# Fitting an antibody Fv to an Enterobacter gp53-like domain

An arginine stood out on one strand of the target, a gp53-like domain-containing protein from the Enterobacter cloacae complex. Around it, the site offered an antibody Fv both a hydrophobic patch and a polar stretch bearing lysines. Every structure and binding outcome described here came from computational prediction, not laboratory measurement.

Target sequence: MAGYIFPFLAAKKMLLQWGLLTGASNYSFKFPIAFPVGGLCLVAMAHTTDSADVSMVTMTNGFIRDKTSAFALCARTVNGVQQPFERSVYWVAVGY

Starting Fv: VH: QVQLVQSGAEVKKPGASVKVSCKASGYTSPRLFIHWVRQAPGQGLEWIGEFLPGYKVPNYNEKFKSKATMTVDTSTNTAYMELSSLRSEDTAVYYCASDNLEYNTSAFAYWGQGTLVTVSS VL: DIQMTQSPSSLSASVGDRVTITCSASSSIDYNYWYQQKPGKAPKLLIYDTSTLHSGVPSRFSGSGSGTDYTFTISSLQPEDIATYYCQQVDGLPYTFGQGTKVEIK

Modelled complex:
Amino acid sequence: MAGYIFPFLAAKKMLLQWGLLTGASNYSFKFPIAFPVGGLCLVAMAHTTDSADVSMVTMTNGFIRDKTSAFALCARTVNGVQQPFERSVYWVAVGY
Amino acid sequence: QVQLVQSGAEVKKPGASVKVSCKASGYTSPRLFIHWVRQAPGQGLEWIGEFLPGYKVPNYNEKFKSKATMTVDTSTNTAYMELSSLRSEDTAVYYCASDNLEYNTSAFAYWGQGTLVTVSS
Amino acid sequence: DIQMTQSPSSLSASVGDRVTITCSASSSIDYNYWYQQKPGKAPKLLIYDTSTLHSGVPSRFSGSGSGTDYTFTISSLQPEDIATYYCQQVDGLPYTFGQGTKVEIK
């Protein structure tokens, strides 16, 4: 879809939140501030080191669970089977 | 609408195991958490844990972490909870429940009918 | 763990009376939830996110509150409202319910 979304958002105050999750392969976490109406979008990315592990593709998935919380995970594929993979995950959420 | 149908009542001796099923039908999603809740006779509600079937990720109440094991069979859309090393205090009605399909809330909008597990010597 | 403490544990009221149940959380939460349970039945969601009525729930039910203090109100008690009512938090793991409030008709 092509177009200008920013004029719509300029009519409302938006809340942008971000963070880093560490120490697990999946995370159930709370936002620093509950979205008053609801979250619109969550972006999550595994923190990949600059090592020679370029043959290992880290996959992230996640979603906004409710006004206060979200879920994120990091996985890898081993022998065609997706399995949990401990990595830190950067995230950004926007909502209002 | 999600419907949750649980397996029938069970009578077990102490030390045995039991596996309660919860079959989901209707509109489901990989983001829909399945919760397990127990209610001992004449007592209130106690959350055992939640399970995310699409990713097979459990979150247990620490109190039940060594007692309960949650799994799913995605081919039948059926969640399971196994209780091990049963004792008389494990006698309760066990419910499955699911989150509201409307995102942005973690309310338990849908409940199974409950499964009575009786543990008696 | 976040403890949810309901008051009263039971009450008796007449049809048409206003009924109020309170729920206190041991630490601040963003939202609470209210369920109705009739004998031999599963709990039924009434109110989510503190004040939003679940689909199909009569308007005589309402919820309010913030922080640690939450209130559930039936504006005009009906015979079919005889049940036990539970408050809940899902703010922190483990999720917890209040002890319940049994509501009876005089």

HC and LC mark the binder's heavy and light chains, each numbered sequentially rather than by an antibody scheme.

At the start, that arginine, target Arg65, formed salt bridges with HC Glu50 and HC Asp99, hydrogen-bonded to HC Ser106 and LC Tyr95, and lay against HC Phe33. The binder's CDR-H2 loop covered target Phe63, Phe71 and Leu73, while LC aspartates paired with target Lys30 and Lys67. Each mutant was compared with the parent, the best design up to that point, and replaced it only by ranking higher.

## 1. HC Asn104 to His, HC Ser106 to His and LC Tyr95 to Asp

Histidines at HC 104 and 106, together with aspartate at LC 95, were predicted to impair binding. HC His106 kept the serine's hydrogen bonds to target Arg65 and Asp66, but HC His104 only grazed Asp66, where the asparagine had rested. LC Asp95 lost the tyrosine's hydrogen bond to Arg65. Either loss could have mattered, and the combination did not separate them.

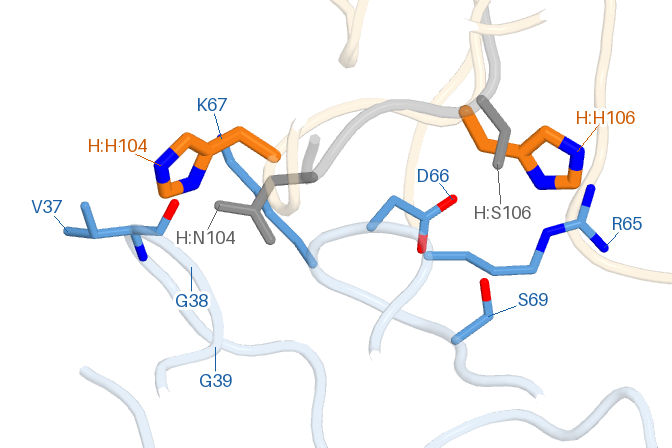
HC Asn104 to His and HC Ser106 to His, with old side chains gray, new ones orange and target residues, including Arg65, Asp66 and Lys67, blue. Only one of the repeated predictions is pictured each time, with dashes for its possible hydrogen bonds; the discussion ignores those that don't recur across predictions.

## 2. LC Leu93 to Tyr

Changing LC Leu93 to Tyr, in CDR-L3, was predicted to improve binding. The leucine had made no lasting contact, whereas the tyrosine lay against target Ser28 and hydrogen-bonded to target Arg65. Its longer reach and polar tip apparently outweighed the loss of a hydrogen bond between HC Asn59 and Ser28. This mutant became the parent.

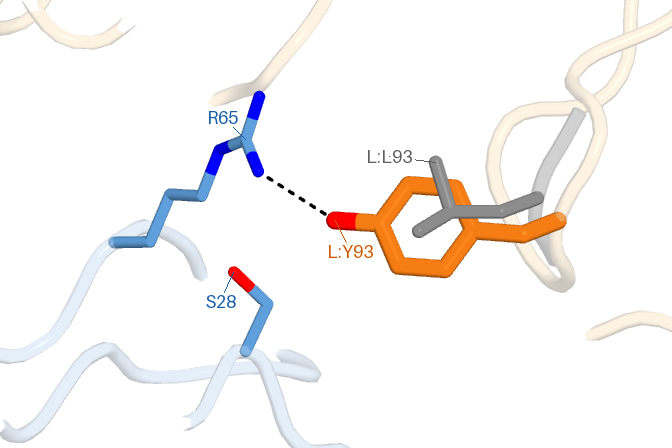
LC Leu93 to Tyr beside target Ser28 and Arg65.

## 3. LC Asp30 to Tyr

With tyrosine replacing LC Asp30 in CDR-L1, the Fv was predicted to bind more weakly. The aspartate had formed a salt bridge with target Lys30 and touched Thr68; the ring settled against target Ile33 and Ala34 instead. Contacts also shifted elsewhere, with HC Tyr55 losing its hydrogen bond to target Asn61. In this parent, the new packing seemed a poor exchange for those polar interactions.

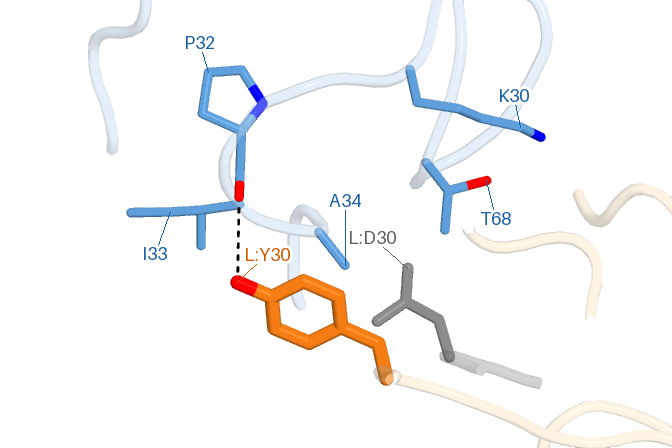
LC Asp30 to Tyr with target Lys30, Ile33, Ala34 and Thr68.

## 4. HC Phe33 to Tyr

The change of HC Phe33 to Tyr, in CDR-H1, left predicted binding about the same. Both rings rested against target Phe63 and Arg65, and the added hydroxyl found no hydrogen-bond partner on the target. The parent kept its phenylalanine.

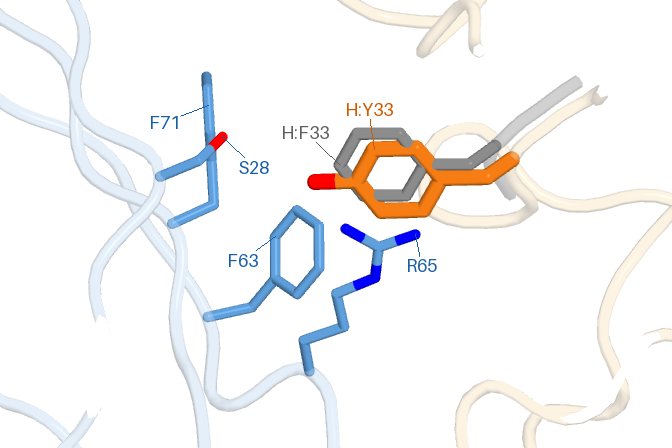
HC Phe33 to Tyr among target Ser28, Phe63, Arg65 and Phe71.

## 5. LC Tyr95 to Glu

Glutamate in place of LC Tyr95 was predicted to destabilize the complex. The tyrosine's hydrogen bond to target Arg65 disappeared, and the glutamate made no consistent contact. An acid near an arginine can look attractive, but neither aspartate nor glutamate formed a salt bridge from here, perhaps because both lacked the tyrosine's reach.

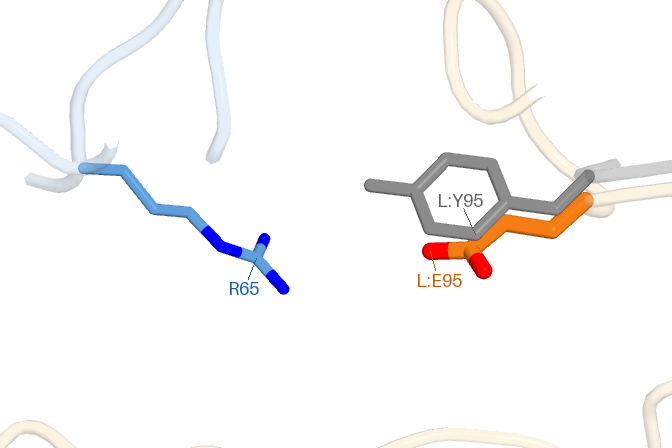
LC Tyr95 to Glu and target Arg65.

## 6. LC Tyr31 to Asp

The mutant carrying LC Tyr31 to Asp ranked lower. The aspartate gained a salt bridge with target Lys67 but gave up the ring's packing against Lys67 and Thr68, and HC Asn104 lost a hydrogen bond to the backbone of target Val37. Charged groups must shed water to pair, so the new bridge may have been worth less than the surface a bulky side chain had covered.

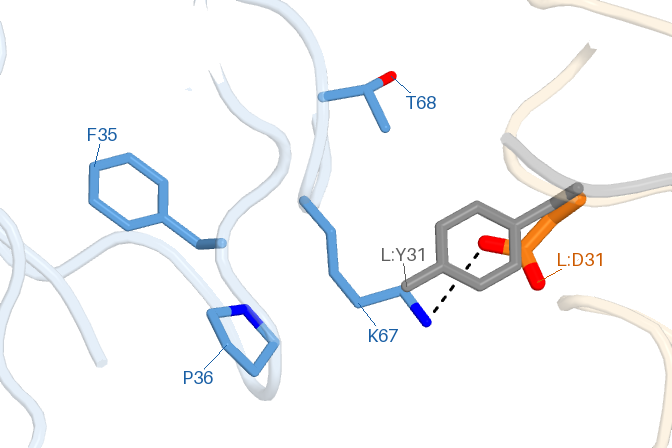
LC Tyr31 to Asp near target Phe35, Pro36, Lys67 and Thr68.

## 7. HC His35 to Leu, LC Asp30 to Ile and LC Asp91 to Gln

Combining leucine at HC 35, isoleucine at LC 30 and glutamine at LC 91 was predicted to diminish binding severely. The mutant could not be placed reliably on the target, so its contacts were unknown. In the parent, both aspartates had paired with target Lys30, while HC His35 only brushed target Arg65. Removing the acids, disturbing the histidine's surroundings, or both could have been responsible.

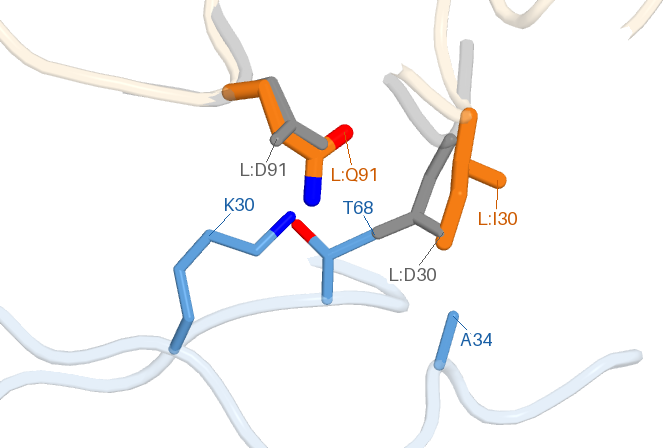
LC Asp30 to Ile and LC Asp91 to Gln, overlaid on the parent's pose with target Lys30, Ala34 and Thr68.

## 8. HC Phe33 to Trp

Enlarging HC Phe33 to Trp gave a mutant that ranked level with the parent. The indole stayed against target Arg65 and traded target Phe63 for Phe71. HC Asn59 regained its hydrogen bond to target Ser28, while HC Asn104 lost its bond to the target Val37 backbone. The position evidently had room for a larger ring without rewarding it.

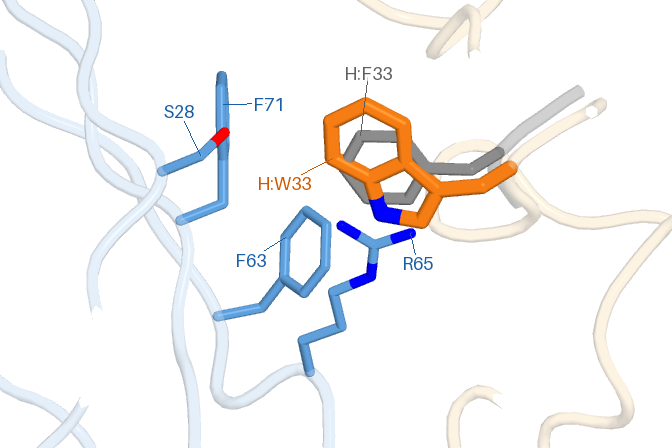
HC Phe33 to Trp with target Ser28, Phe63, Arg65 and Phe71.

## 9. HC His35 to Trp

On its own, HC His35 to Trp was predicted to impair binding greatly. No trustworthy arrangement of the complex emerged, and the histidine's faint contact with target Arg65 did not explain so large an effect. This position usually faces the junction of the heavy and light domains, so the histidine may have supported the shape of the binding surface. That would also fit mutant 7, which had leucine here.

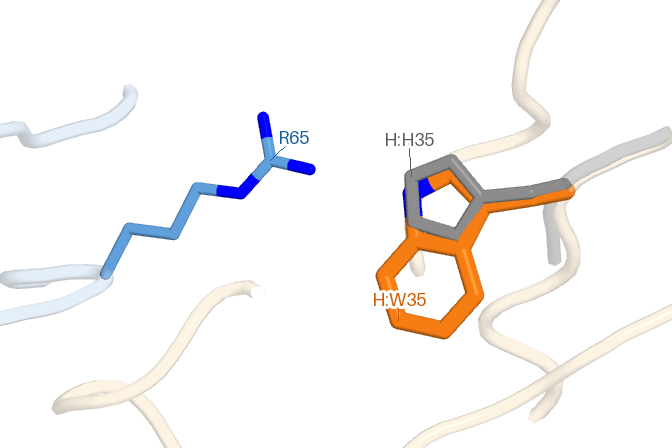
HC His35 to Trp, superimposed on the parent's pose beside target Arg65.

## 10. LC Val90 to His

Predicted binding hardly moved when LC Val90 was changed to His. Neither side chain engaged the target steadily, which probably explained the indifference. HC Ser106 gained packing against target Asp66, and HC Asn104 again lost its bond to target Val37, suggesting that this bond was dispensable.

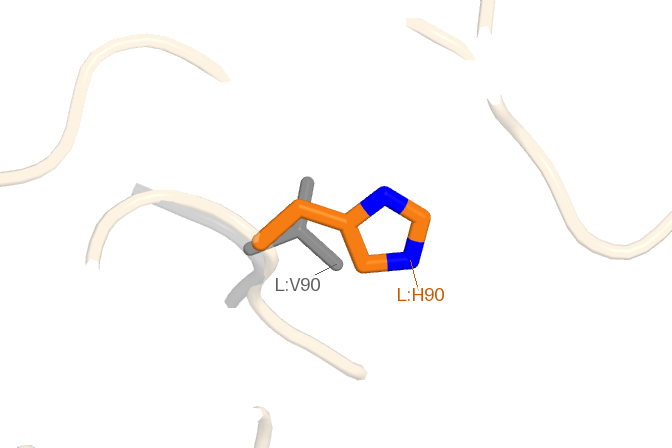
LC Val90 to His, with no target residue near enough to be drawn.

## 11. HC Thr105 to Ser

Trimming HC Thr105 to Ser, in CDR-H3, made no appreciable difference to the ranking. Both residues merely skimmed target Asp66, so the threonine's methyl group appeared to contribute little.

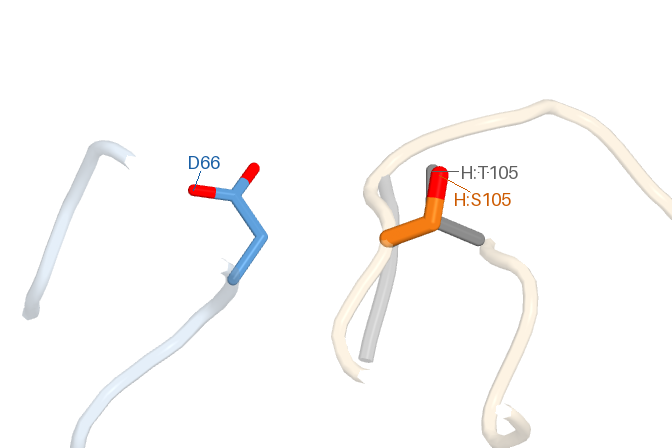
HC Thr105 to Ser next to target Asp66.

## 12. HC Val57 to Ile

HC Val57 to Ile, in CDR-H2, was predicted neither to boost nor to diminish binding. Isoleucine sat against target Asn26 and Phe71 as valine had, its extra carbon reaching no new partner. Among the shifts elsewhere, LC Tyr93 gained a hydrogen bond to target Ser28 and HC Ser106 lost its bond to target Arg65, with no evident net effect.

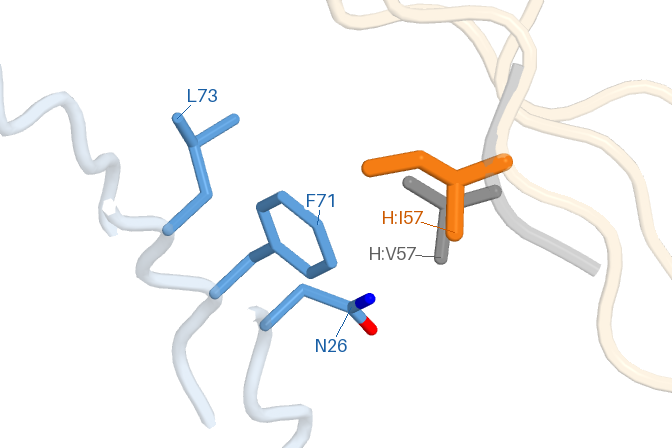
HC Val57 to Ile alongside target Asn26, Phe71 and Leu73.

## 13. HC Ser106 to Thr, LC Tyr31 to Leu and LC Asp91 to Lys

The mutant with threonine at HC 106, leucine at LC 31 and lysine at LC 91 was predicted to bind more tightly. Where the serine had hydrogen-bonded to target Arg65 and Asp66, HC Thr106 bonded to target Lys30, Asp66 and Thr68. LC Leu31 preserved packing against target Lys67 and exchanged Thr68 for Ala34. LC Lys91 gave up the salt bridge with Lys30 and hydrogen-bonded to the backbone of target Pro32.

The effects spread further. HC Asn104 gained a backbone-to-backbone hydrogen bond with target Lys67, HC Phe33 left target Phe63, HC Tyr55 left target Asn61, and HC Asp99 came close to the like-charged target Asp66. The reorganized network apparently outweighed its costs, although no single change could take the credit. All three passed into the new parent.

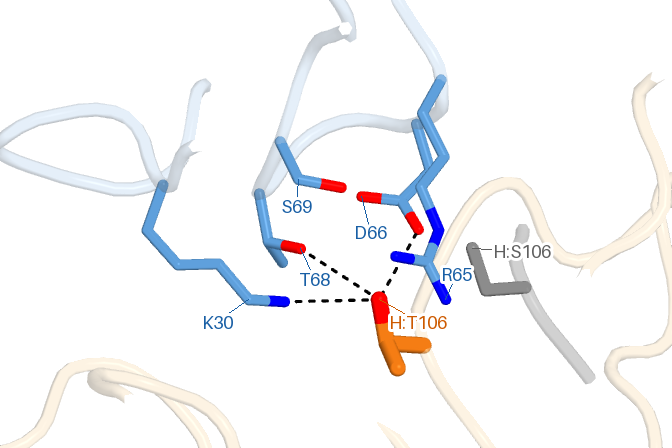
HC Ser106 to Thr among target Lys30, Arg65, Asp66 and Thr68.

## 14. HC Phe33 to Tyr

Made in this parent, HC Phe33 to Tyr was predicted to stabilize the complex. The ring still lay against target Arg65, but now it also touched target Ser28 and hydrogen-bonded to it. The same change had been neutral in mutant 4, so the intervening changes had probably brought a partner within the hydroxyl's reach. The value of a side chain depended on the rest of the interface. HC Tyr33 was carried forward.

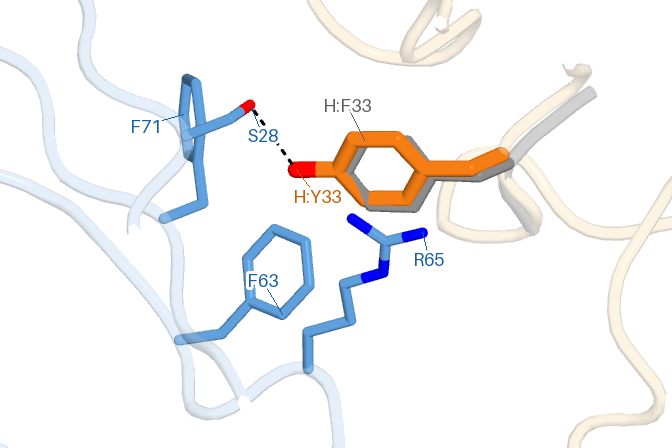
HC Phe33 to Tyr shown with target Ser28, Phe63, Arg65 and Phe71.

## 15. HC Arg31 to Lys, HC Glu50 to Gln and HC Asp99 to Glu

With lysine at HC 31, glutamine at HC 50 and glutamate at HC 99, the Fv ranked far lower. Its placement was too uncertain for contacts to be read. In the parent, HC Arg31 had leaned on target Phe63, and both acids had formed salt bridges with target Arg65. Neutralizing one acid and lengthening the other plausibly broke that grip, though none of these conservative-looking changes was tested alone.

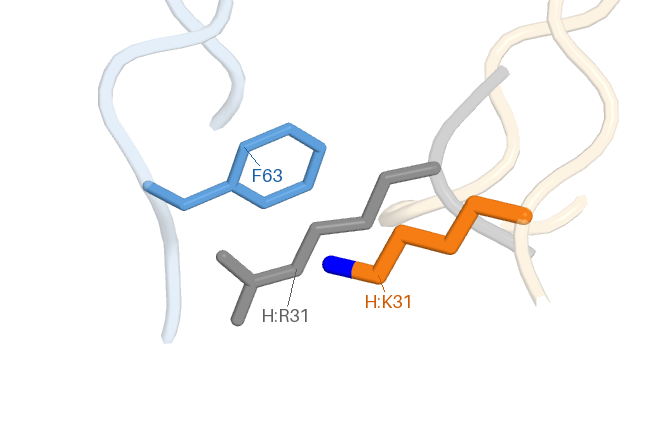
HC Arg31 to Lys, laid over the parent's pose near target Phe63.

## 16. HC Thr105 to Ser

Changing HC Thr105 to Ser in the updated parent left predicted binding essentially unaltered. The threonine had lightly touched target Asp66, Lys67 and Thr68, and the serine reached only Asp66. Such glancing contacts seemed to count for little, and threonine stayed.

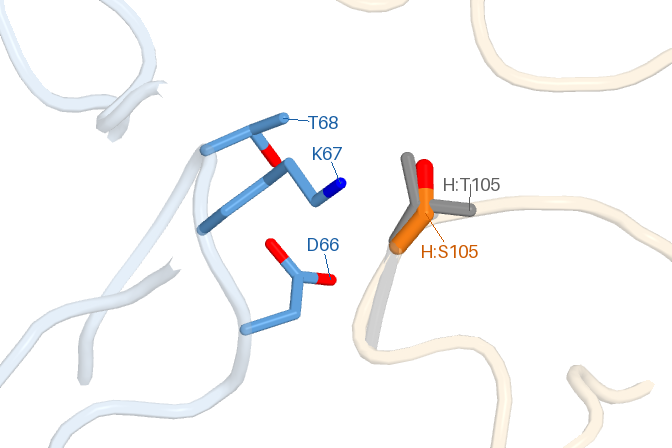
HC Thr105 to Ser with target Asp66, Lys67 and Thr68.

## 17. LC Gly92 to Ser

The LC Gly92 to Ser mutant ranked about even with the parent. Either residue made only marginal contact with target Lys30. CDR-L3 apparently accommodated a small side chain here without gaining from it, and the change was not kept.

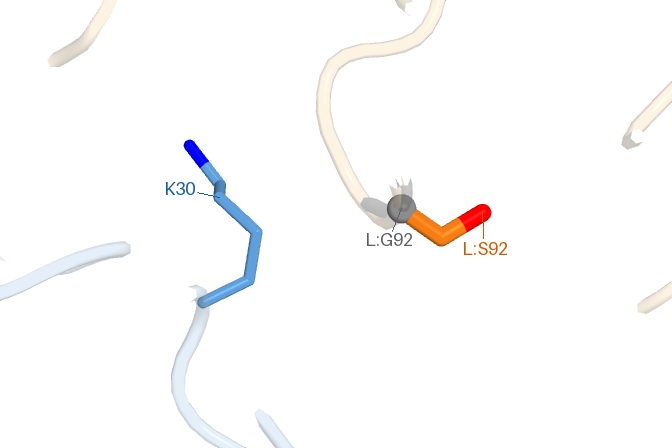
LC Gly92 to Ser beside target Lys30.

## The final design

The best design was mutant 14, which ranked far higher than the starting Fv, with moderate confidence in its predicted interface. It carried HC Phe33 to Tyr, HC Ser106 to Thr, LC Tyr31 to Leu, LC Asp91 to Lys and LC Leu93 to Tyr.

Final Fv: VH: QVQLVQSGAEVKKPGASVKVSCKASGYTSPRLYIHWVRQAPGQGLEWIGEFLPGYKVPNYNEKFKSKATMTVDTSTNTAYMELSSLRSEDTAVYYCASDNLEYNTTAFAYWGQGTLVTVSS VL: DIQMTQSPSSLSASVGDRVTITCSASSSIDLNYWYQQKPGKAPKLLIYDTSTLHSGVPSRFSGSGSGTDYTFTISSLQPEDIATYYCQQVKGYPYTFGQGTKVEIK

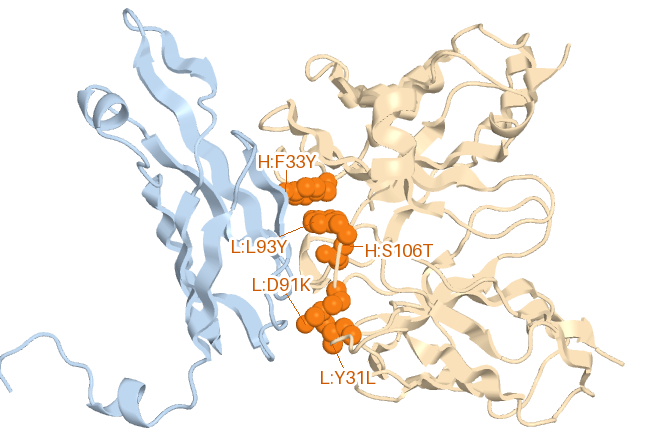
The whole final complex, with the target pale blue, the binder pale orange and the side chains that differ from the start as orange spheres.

## What this target wanted from a binder

Around target Arg65, the predictions favored keeping the acids HC Glu50 and HC Asp99, along with HC His35, and placing a tyrosine at HC 33 that could also reach target Ser28. HC Leu52, Tyr55 and Val57 supplied a largely hydrophobic cover for target Phe63, Phe71 and Leu73, although this region was little explored.

Along the polar stretch, they favored HC Thr106, LC Leu31 and LC Lys91 as a set, combining hydrogen bonds with nonpolar packing, while LC Asp49 paired with target Lys67. Tyrosines were preferred at LC 93 and 95, and both ended up against target Lys30 rather than Arg65. LC Asp30 also switched partners, finishing with a hydrogen bond to the backbone of target Ala34. The changes tried at HC 57, HC 105, LC 90 and LC 92 offered no gain.

The predictions argued against acids at LC 31 or LC 95, tyrosine at LC 30, replacing HC His35, and altering the acids around Arg65 together. Despite the site's lysines and arginine, adding negative charge at the expense of a well-placed ring was consistently predicted to weaken binding.